The target was the small subunit of acetolactate synthase from Permianibacter, or possibly one domain of it.

Target sequence: MESVMFLTVRNNEGALERLLRVTRHRGFAVQSLQVQNSRSQDIYDVTLRLTGERATENLSRQLGKLVDVMSVNAVAEPMLLRSAV

Starting nanobody, numbered sequentially along the chain: QVQLQESGGGLVQAGGSLRLSCAASGRIFRLNDMGWFRQAPGKEREFVAAINSNGDRTYDADSVKGRFAISRDNAKNTVYLQMNSLKPEDTAVYYCAALLMGANGPSEILVLYWGQGTQVTVSS

This is the structural model for those sequences.
């Protein structure tokens, strides 16, 4: 089951490490992680693509409780398409 | 919530050109790959073109290669589809999409958000 979350994260020491540790502890595999500077060097825009057999609502709440995390927005219905180019 | 709004559709003669635009709201545009799909009546929605988030890689379906070009302007949060040498078989509703492409490019696409679609009609 594919899940995607967009997070805004303060660039505190260890912020990304804590985010990933919580994600792994909850039993999700990280398919991809993208991190970019937002409008300032002290805030990151994070895209987290996960696979797992559990619903992500609890993970979203846990990530939102981290002091580093300013927002969590889960994509409601991602659609996987397999097509040739 | 991300909203994708297509524009630029319409009626055009065969051999003509049309440029579609897709404006995105929110910061998510900058983080994502973008693409165009199309759906003719009674057919499945099909891939047309995609562009990666920083714009340095583009992909086209074989049916449109050499005729259509995707581009993006990240300052304006807008993706474009330039359609040249249009044929009646290009008639369809064209959908903008925010998406993620995997390591294999567009062979496996995770669509995150769809636009509402814009009609393109190519008359002979």
């Amino acid at each position: 089951m594919e899940s995607v979350m967009f997070l805004t994260v303060r660039n505190n020491e260890g912020a990304l490490e804590r985010l990933l540790r919580v994600t792994r502890h909850r039993g999700f595999a990280v398919q991809s992680l993208q991190v970019q500077n937002s409008r300032s060097q002290d805030i990151y825009d994070v895209t987290l693509r996960l696979t797992g057999e559990r619903a992500t609502e609890n993970l979203s709440r846990q990530l939102g409780k981290l002091v580093d995390v300013m927002s969590v927005n889960a994509v409601a219905e991602p659609m996987l398409l397999r097509s040739a180019v | 919530q991300v909203q994708l709004q297509e524009s630029g559709g319409g009626l055009v003669q065969a051999g003509g050109s049309l440029r579609l635009s897709c404006a995105a709201s929110g910061r998510i545009f900058r983080l994502n790959d973008m693409g165009w799909f199309r759906q003719a009546p009674g057919k499945e929605r099909e891939f047309v073109a995609a562009i990666n988030s920083n714009g340095d890689r583009t992909y086209d379906a074989d049916s449109v290669k050499g005729r259509f070009a995707i581009s993006r302007d990240n300052a304006k949060n807008t993706v474009y589809l330039q359609m040249n040498s249009l044929k009646p078989e290009d008639t369809a509703v064209y959908y903008c999409a925010a998406l993620l492409m995997g390591a294999n490019g567009p062979s496996e696409i995770l669509v995150l958000y769809w636009g509402q679609g814009t009609q393109v009609t190519v008359s002979s």

All structures and binding effects described here were computed, and none was measured.

## Mutant 1: Neighbours in CDR3

The changes were L112->S + Y113->F. In the starting design, L112 lay against target strand residues V4, F6 and V75, and Y113 also touched V75. With both changes, the complex was predicted to form far less readily.

No reliable binding geometry emerged. Serine probably left the hydrophobic patch uncovered, although the loss of the tyrosine hydroxyl may also have mattered. The starting design remained the running best.

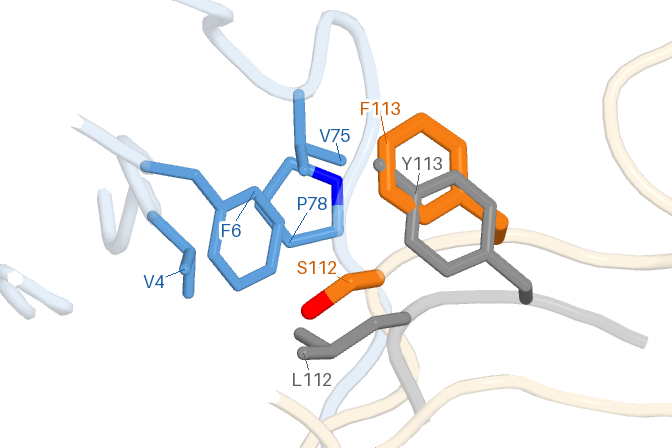
L112->S + Y113->F near target V4, F6, V75 and P78, with old side chains in gray, new ones in orange and target residues in blue. Throughout, dashed lines are the polar contacts of just the one model drawn; the description keeps to bonds found in a majority of the models.

## Mutant 2: Positions 31 and 113

In CDR1, L31 touched target Q36 and D45, while Y113 rested on target V75. L31->V + Y113->T was expected to weaken binding greatly.

The model could not place this mutant with any certainty. Both replacements were shorter and branched close to the backbone, so either might have fallen short of the target surface. Neither was kept.

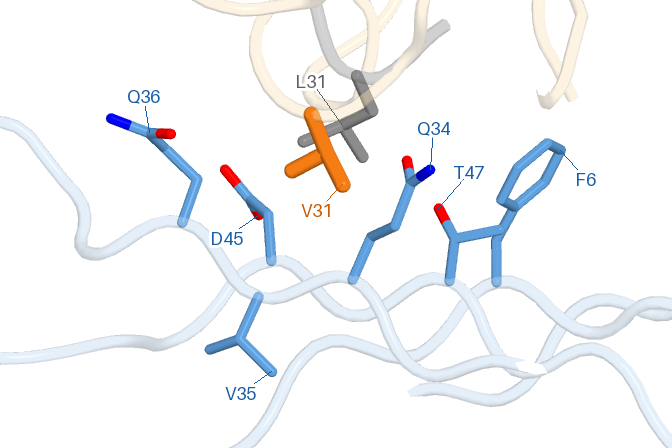
L31->V with target F6, Q36, D45 and T47.

## Mutant 3: Positions 31, 107 and 110

This mutant carried L31->F + S107->T + L110->W. L31 met target Q36 and D45, and in CDR3, S107 made a backbone hydrogen bond with target S83 while L110 contacted target E2, R49, P78, M79 and L80. Affinity was predicted to decrease sharply, so the running best stood.

Without a trustworthy model of the complex, the loss could not be traced to any one change or to their combination.

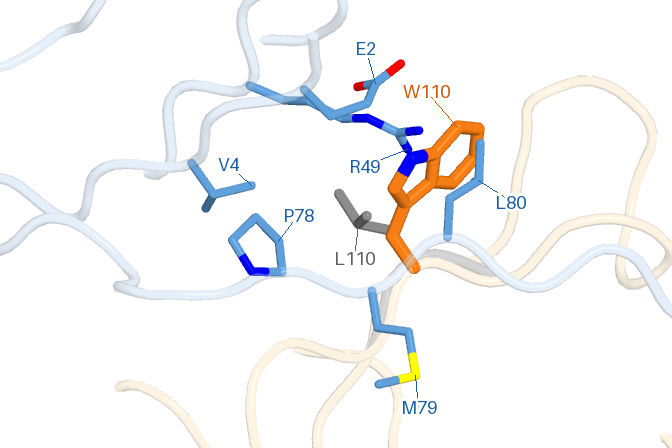
L110->W, laid onto the earlier design's pose, with target E2, R49, P78, M79 and L80.

## Mutant 4: CDR2

N52->S + D56->G + R57->S replaced CDR2 residues that had no lasting contact with the target. When these changes were made, predicted binding stayed about the same.

The new residues also stayed clear of the target, which probably explained the indifference. Elsewhere, binder R27 gained a hydrogen bond to the backbone of target L7, and binder I28 left target F6. The changes were not carried forward.

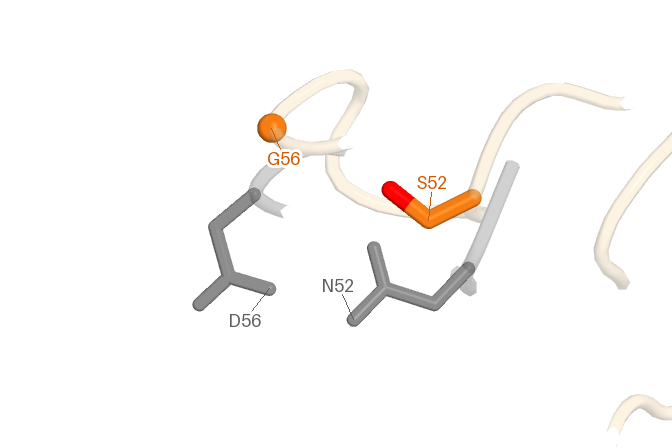
N52->S + D56->G, with no target residue near enough to be drawn.

## Mutant 5: All three loops

Next came L31->I + N32->K + Y59->R + L110->F. L31 adjoined target Q36 and D45, N32 touched target F6, Y59 in CDR2 had no steady partner, and L110 lay against target E2, R49 and P78 to L80. The set tended to worsen modelled binding severely and was dropped.

The binder found no dependable position. A charged lysine may have been a poor neighbour for target F6, but the other changes could equally have contributed.

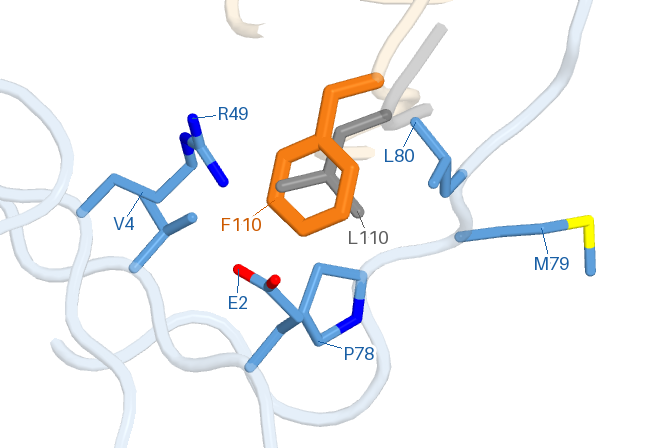
L110->F with target E2, R49, P78, M79 and L80.

## Mutant 6: Pairs in CDR1 and CDR3

The changes were L31->F + N32->L + P106->I + I109->W. L31 touched target Q36 and D45, N32 touched target F6, P106 touched target V85, and I109 made a backbone hydrogen bond with target L81. The resulting complex was predicted to form more readily, and this mutant became the running best.

F31 now met target F6 and D45, L32 lay against F6, and binder L100 reached F6 too. W109 kept the backbone bond and spread over target L81, R82 and S83, whereas I106 only grazed S83. Binder R27 lost its salt bridge with target D45. A more hydrophobic enclosure around the F6 ring was a plausible source of the gain, though no change was tested alone.

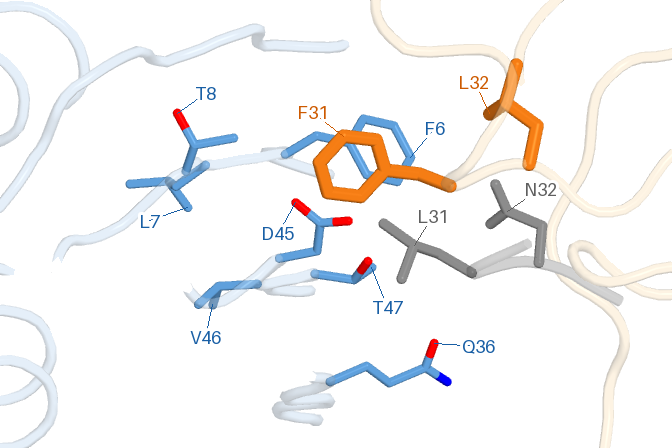
L31->F + N32->L with target F6, L7, T8, Q36 and D45.

## Mutant 7: Positions 100, 111 and 112

L100 in CDR3 contacted target V4, F6, T47 and R49. V111 touched target L81 and bonded backbone to backbone with M79, while L112 covered target V4, F6 and V75. L100->F + V111->A + L112->Y was expected to weaken binding greatly.

No credible complex was obtained, and the mutant was discarded. Aromatic rings may have crowded a surface that the leucines already fitted, and alanine offered target L81 little to lean on.

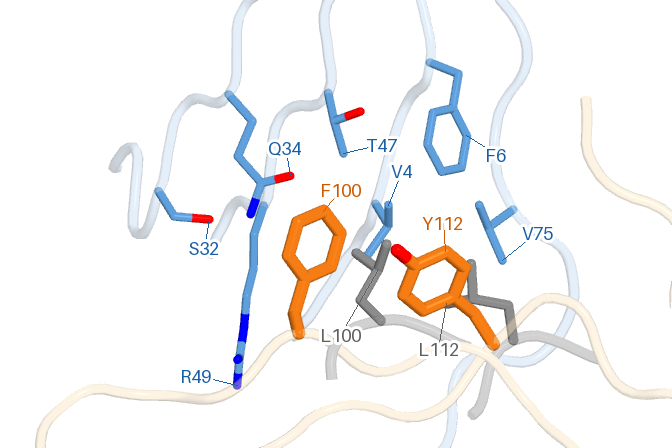
L100->F + L112->Y with target V4, F6, T47, R49 and V75.

## Mutant 8: Positions 31, 32, 110 and 112

This mutant combined F31->L + L32->R + L110->G + L112->K. F31, L32 and L112 all touched target F6, with F31 also reaching D45 and L112 reaching V4 and V75. L110 met target R49, P78 and L80. Predicted affinity decreased steeply, leaving the running best in place.

The binder's placement became uncertain. Putting positive charges beside a nonpolar patch while removing the side chain at 110 probably dismantled much of the hydrophobic interface.

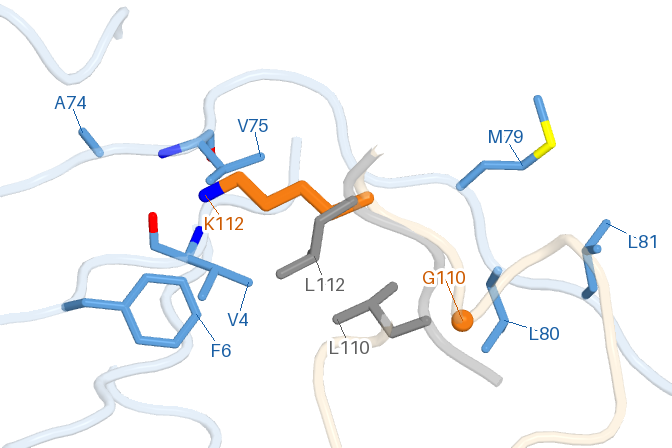
L112->K + L110->G, laid onto the earlier design's pose, with target V4, F6, V75, M79 and L80.

## Mutant 9: Positions 31, 100 and 110

In F31->A + L100->I + L110->I, the old phenylalanine had touched target F6 and D45, L100 had touched target V4, F6, T47 and R49, and L110 had touched target R49, P78 and L80. Once these changes were made, computed binding went far down, and none was retained.

The model settled on no convincing arrangement. Alanine removed a ring from beside target F6, and the isoleucines, though just as hydrophobic as leucine, may have had unsuitable shapes.

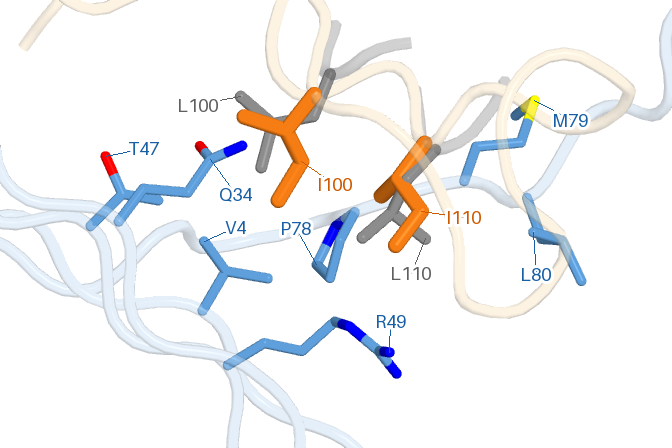
L110->I + L100->I with target V4, T47, R49, P78 and L80.

## Mutant 10: Positions 108 and 113

E108 in CDR3 formed a salt bridge with target R82 and touched L80, while Y113 lay on target V75. The pair E108->W + Y113->V tended to worsen predicted binding markedly and was rejected.

W108 lay against target R49 and L80 but could not pair with the charge of R82, and V113 no longer held V75. Either loss could have been responsible.

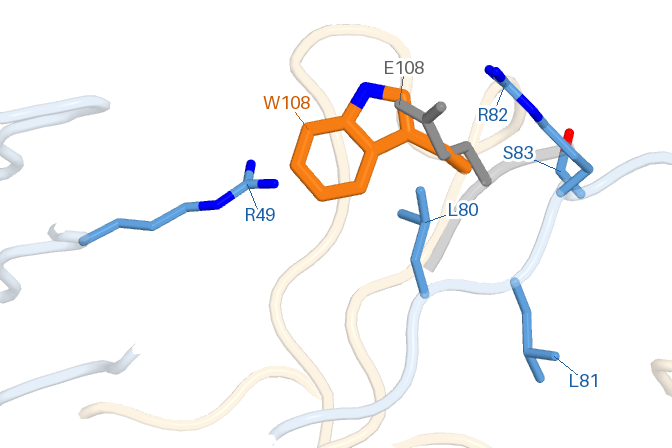
E108->W with target R49, L80 and R82.

## Mutant 11: Positions 31, 100 and 108

The changes were F31->R + L100->Q + E108->V. F31 contacted target F6 and D45, L100 contacted target V4, F6, T47 and R49, and E108 touched target L80 and paired with R82. The complex was predicted to form less readily, so the running best was unchanged.

R31 stayed beside target F6, made a salt bridge with D45, and hydrogen-bonded to T47 and the backbones of L7 and V46. Q100 and the backbone of V108 both bonded to target R49. These polar gains apparently did not repay the loss of the leucine's hydrophobic contacts and the R82 salt bridge.

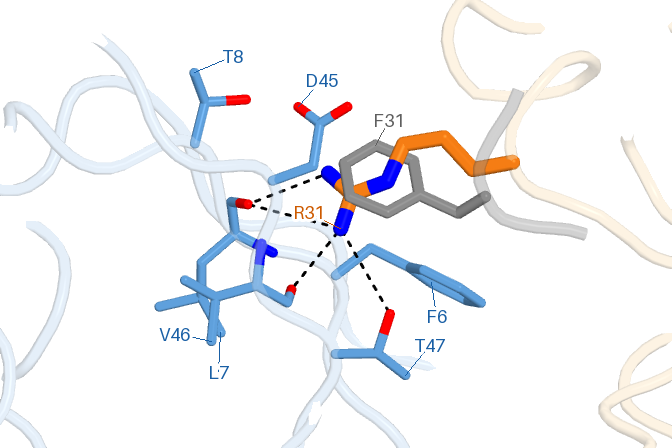
F31->R with target F6, L7, D45, V46 and T47.

## Mutant 12: Positions 53, 109 and 110

S53 in CDR2 had no regular partner. W109 lay along target L81 to S83 with a backbone bond to L81, and L110 touched target R49, P78 and L80. S53->N + W109->I + L110->W was expected to improve binding, and it gave the new running best.

W110 kept the leucine's contacts and added a hydrogen bond to target E2, which the indole NH can donate and leucine's side chain cannot. I109 retained the backbone bond, and N53 merely brushed target Q34 and Q36. W110 seemed the likeliest contributor, though it was not isolated. Both it and F31 had appeared in mutant 3, which suggested that S107->T or the different background had caused that setback.

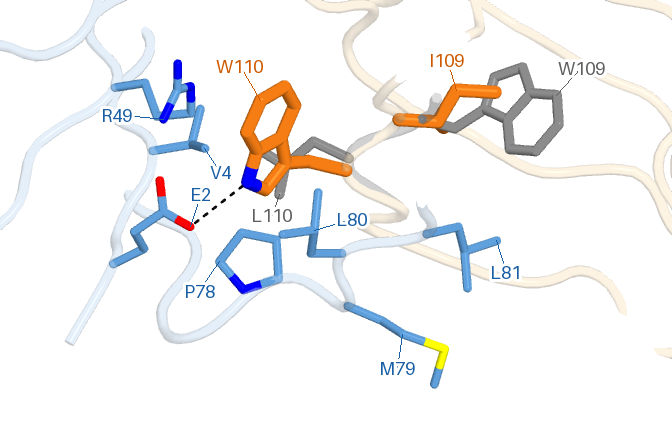
L110->W + W109->I with target E2, R49, P78, L80 and L81.

## Mutant 13: Positions 27, 28 and 107

This mutant carried R27->I + I28->V + S107->R. In CDR1, R27 skimmed target N73 and I28 touched target F6 and N73, while S107 bonded through its backbone to target S83. Affinity was predicted to decrease, and the changes were set aside.

R107 preserved the backbone bond, but I27 only grazed target F6 and V28 only grazed N73. Binder L100 also left F6, so thinner cover of that ring may have accounted for the decline.

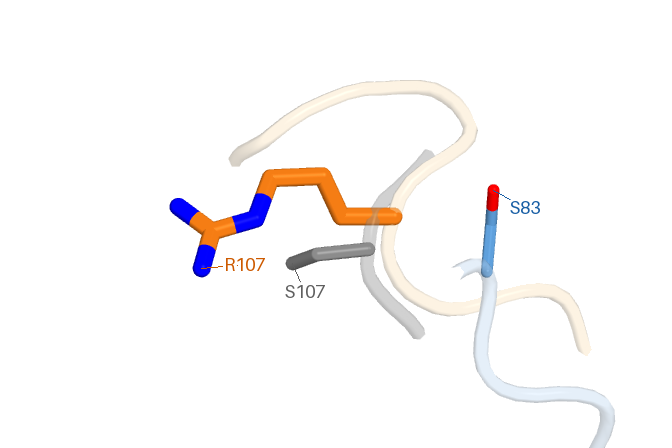
S107->R with target S83.

## Mutant 14: Positions 31, 108 and 110

F31 contacted target F6, L7 and D45, and E108 paired with target R82. W110 touched target R49, P78 and L80 and hydrogen-bonded to E2. With F31->L + E108->V + W110->L, modelled binding went down heavily, and the running best stayed.

L31 touched only target D45. V108 and L110 still lay against the target, but the R82 salt bridge and the E2 hydrogen bond were gone. Binder R27 regained its salt bridge with target D45, apparently too little to compensate.

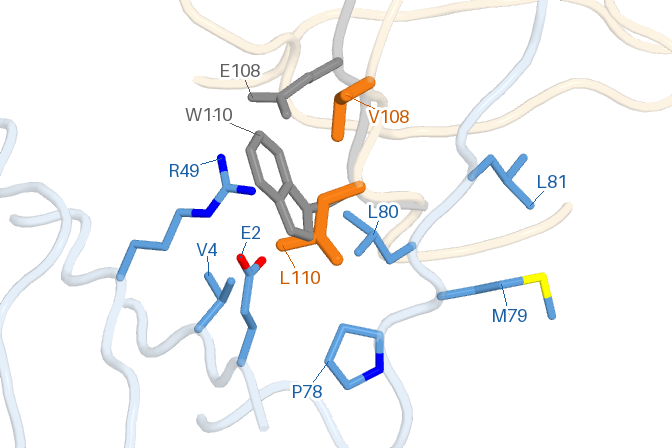
W110->L + E108->V with target E2, R49, P78, M79 and L80.

## Mutant 15: Positions 108 and 110

E108->V + W110->L again replaced the partners of target R82 and E2, this time leaving F31 in place. The pair tended to worsen predicted binding greatly and was not kept.

V108 touched only target L80, and L110 met target R49, P78 and L80 without bonding to E2. These changes thus sufficed for a large predicted loss, probably through the missing polar interactions, although their individual shares remained unknown.

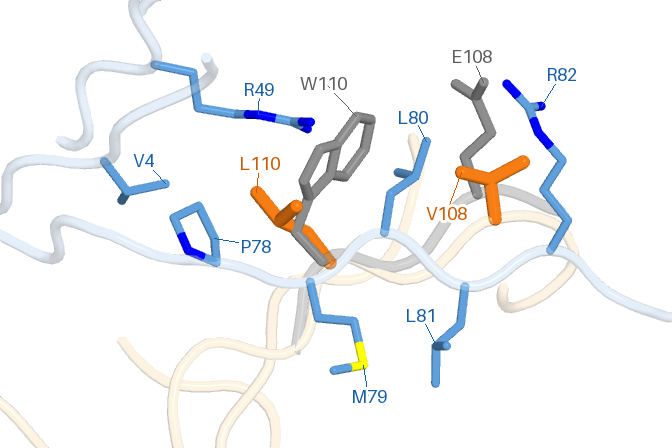
W110->L + E108->V with target R49, P78, L80 and R82.

## Mutant 16: Arginines in CDR1

The changes were R27->H + R30->I. R27 only skimmed target N73, whereas R30 lay against target D45 and formed a salt bridge with it. The complex was predicted to form far less readily, and the mutant was dropped.

H27 skimmed N73 much as arginine had, but I30 scarcely reached D45 and offered it no countercharge. The lost salt bridge was therefore the more likely cause.

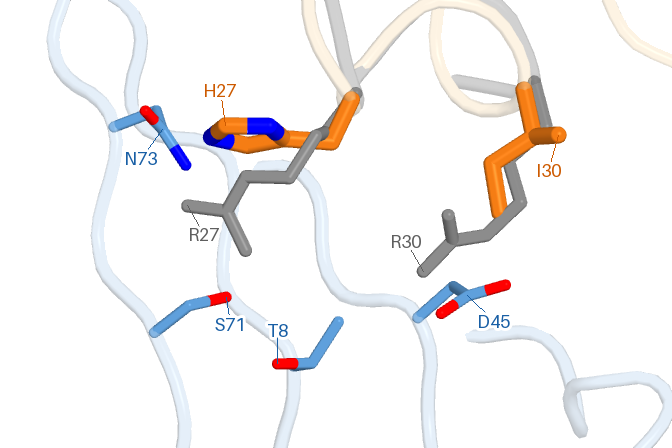
R30->I + R27->H with target T8, D45 and N73.

## Mutant 17: Positions 32 and 109

L32 rested on target F6, and I109 made its backbone bond with target L81. L32->F + I109->L was expected to weaken binding, so the running best was retained.

The binder shifted on the target. F32 still met F6, but L109 bonded to the backbone of target M79 instead, touching L81 without the former bond. Binder R27 replaced R30 in the salt bridge with target D45. The altered backbone pairing may have fitted less well, though either change could have prompted it.

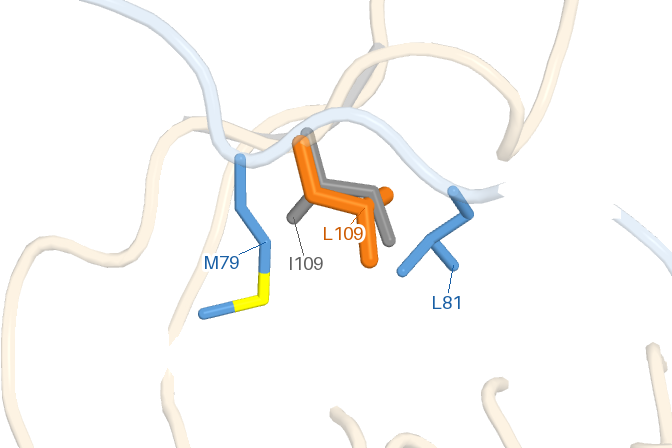
I109->L with target M79 and L81, the old binder laid onto the new pose.

## Mutant 18: Positions 56 and 113

This mutant carried D56->G + Y113->W. D56 in CDR2 made no persistent contact, and Y113 lay on target V75. Affinity was predicted to increase, making this the running best.

G56 remained away from the target, and W113 stayed on V75. Binder F31 gained target T8, while binder L100 exchanged target F6 for R49. Since D56->G had been part of the neutral mutant 4, the gain more plausibly came from the broader ring of tryptophan covering V75.

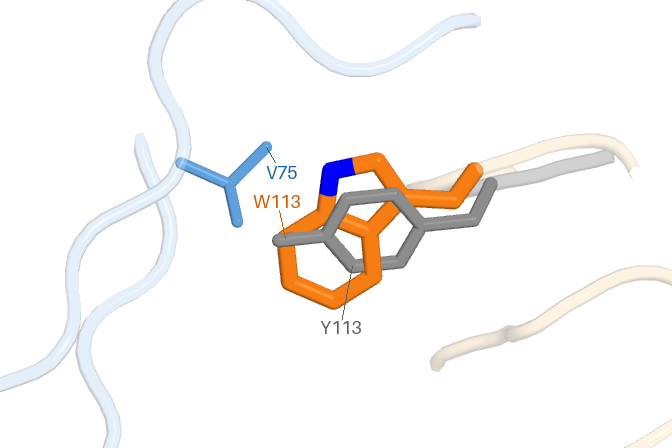
Y113->W with target V75.

## Mutant 19: Positions 106 and 109

I106 had no stable target contact, and I109 bonded through its backbone to target L81. When I106->G + I109->Y was made, predicted binding went far down, and the changes were discarded.

Y109 kept the bond and lay against L81, while G106 brushed target S83 and V85. Elsewhere, binder F31, F37 and L112 lost target T8, L81 and V4, respectively. Glycine may have loosened CDR3, but the contacts did not clearly explain so large a loss.

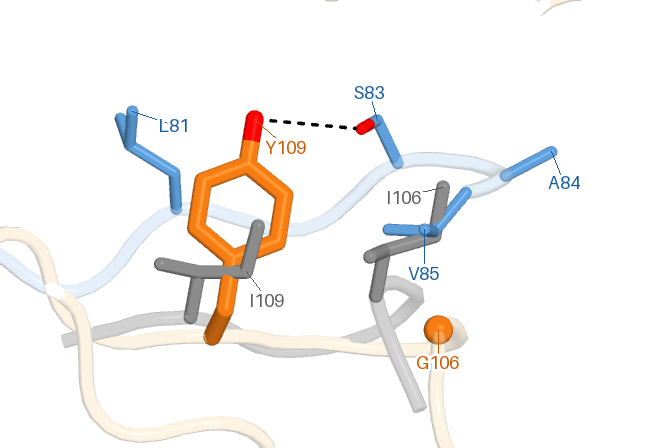
I109->Y + I106->G with target L81, S83, A84 and V85.

## What the target favored

Mutant 18 was the best design overall, with a confidently modelled interface and predicted binding far better than at the start. It carried L31->F + N32->L + S53->N + D56->G + P106->I + L110->W + Y113->W, position 109 having returned to isoleucine.

Final sequence: QVQLQESGGGLVQAGGSLRLSCAASGRIFRFLDMGWFRQAPGKEREFVAAINNNGGRTYDADSVKGRFAISRDNAKNTVYLQMNSLKPEDTAVYYCAALLMGANGISEIWVLWWGQGTQVTVSS

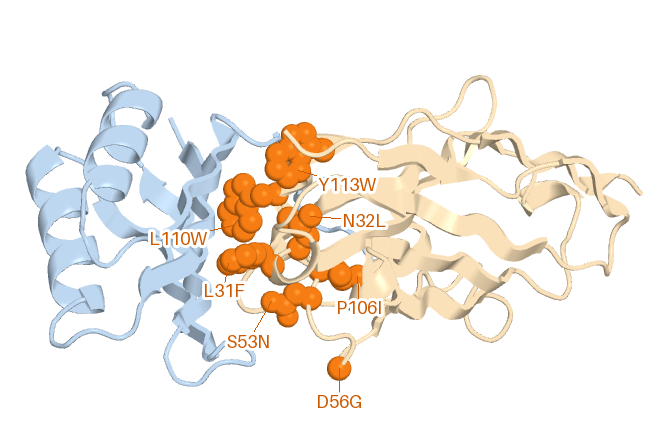
The whole final complex, with the target in pale blue, the binder in pale orange and side chains that differ from the start as orange spheres.

The predictions favored hydrophobic cover for the target's strand residues V4, F6 and V75. On the binder, this meant isoleucine at 28, phenylalanine at 31, leucines at 32, 100 and 112, and tryptophan at 113. They also favored backbone pairing of binder S107, I109 and V111 with target S83, L81 and M79, with framework F37 resting against L81.

Around these contacts, the preferred designs met the target's charges with matching partners: arginine at binder position 30 for D45, glutamate at 108 for R82, and tryptophan at 110, which hydrogen-bonded to E2 while covering R49, P78 and L80. CDR2 contributed little direct contact and tolerated several replacements.

The predictions argued against removing either salt bridge, shrinking positions 31 or 113, replacing the leucines at 100 and 112, or placing charges in the hydrophobic cluster. Because changes always came in groups, these preferences were better supported as a pattern than for any single residue.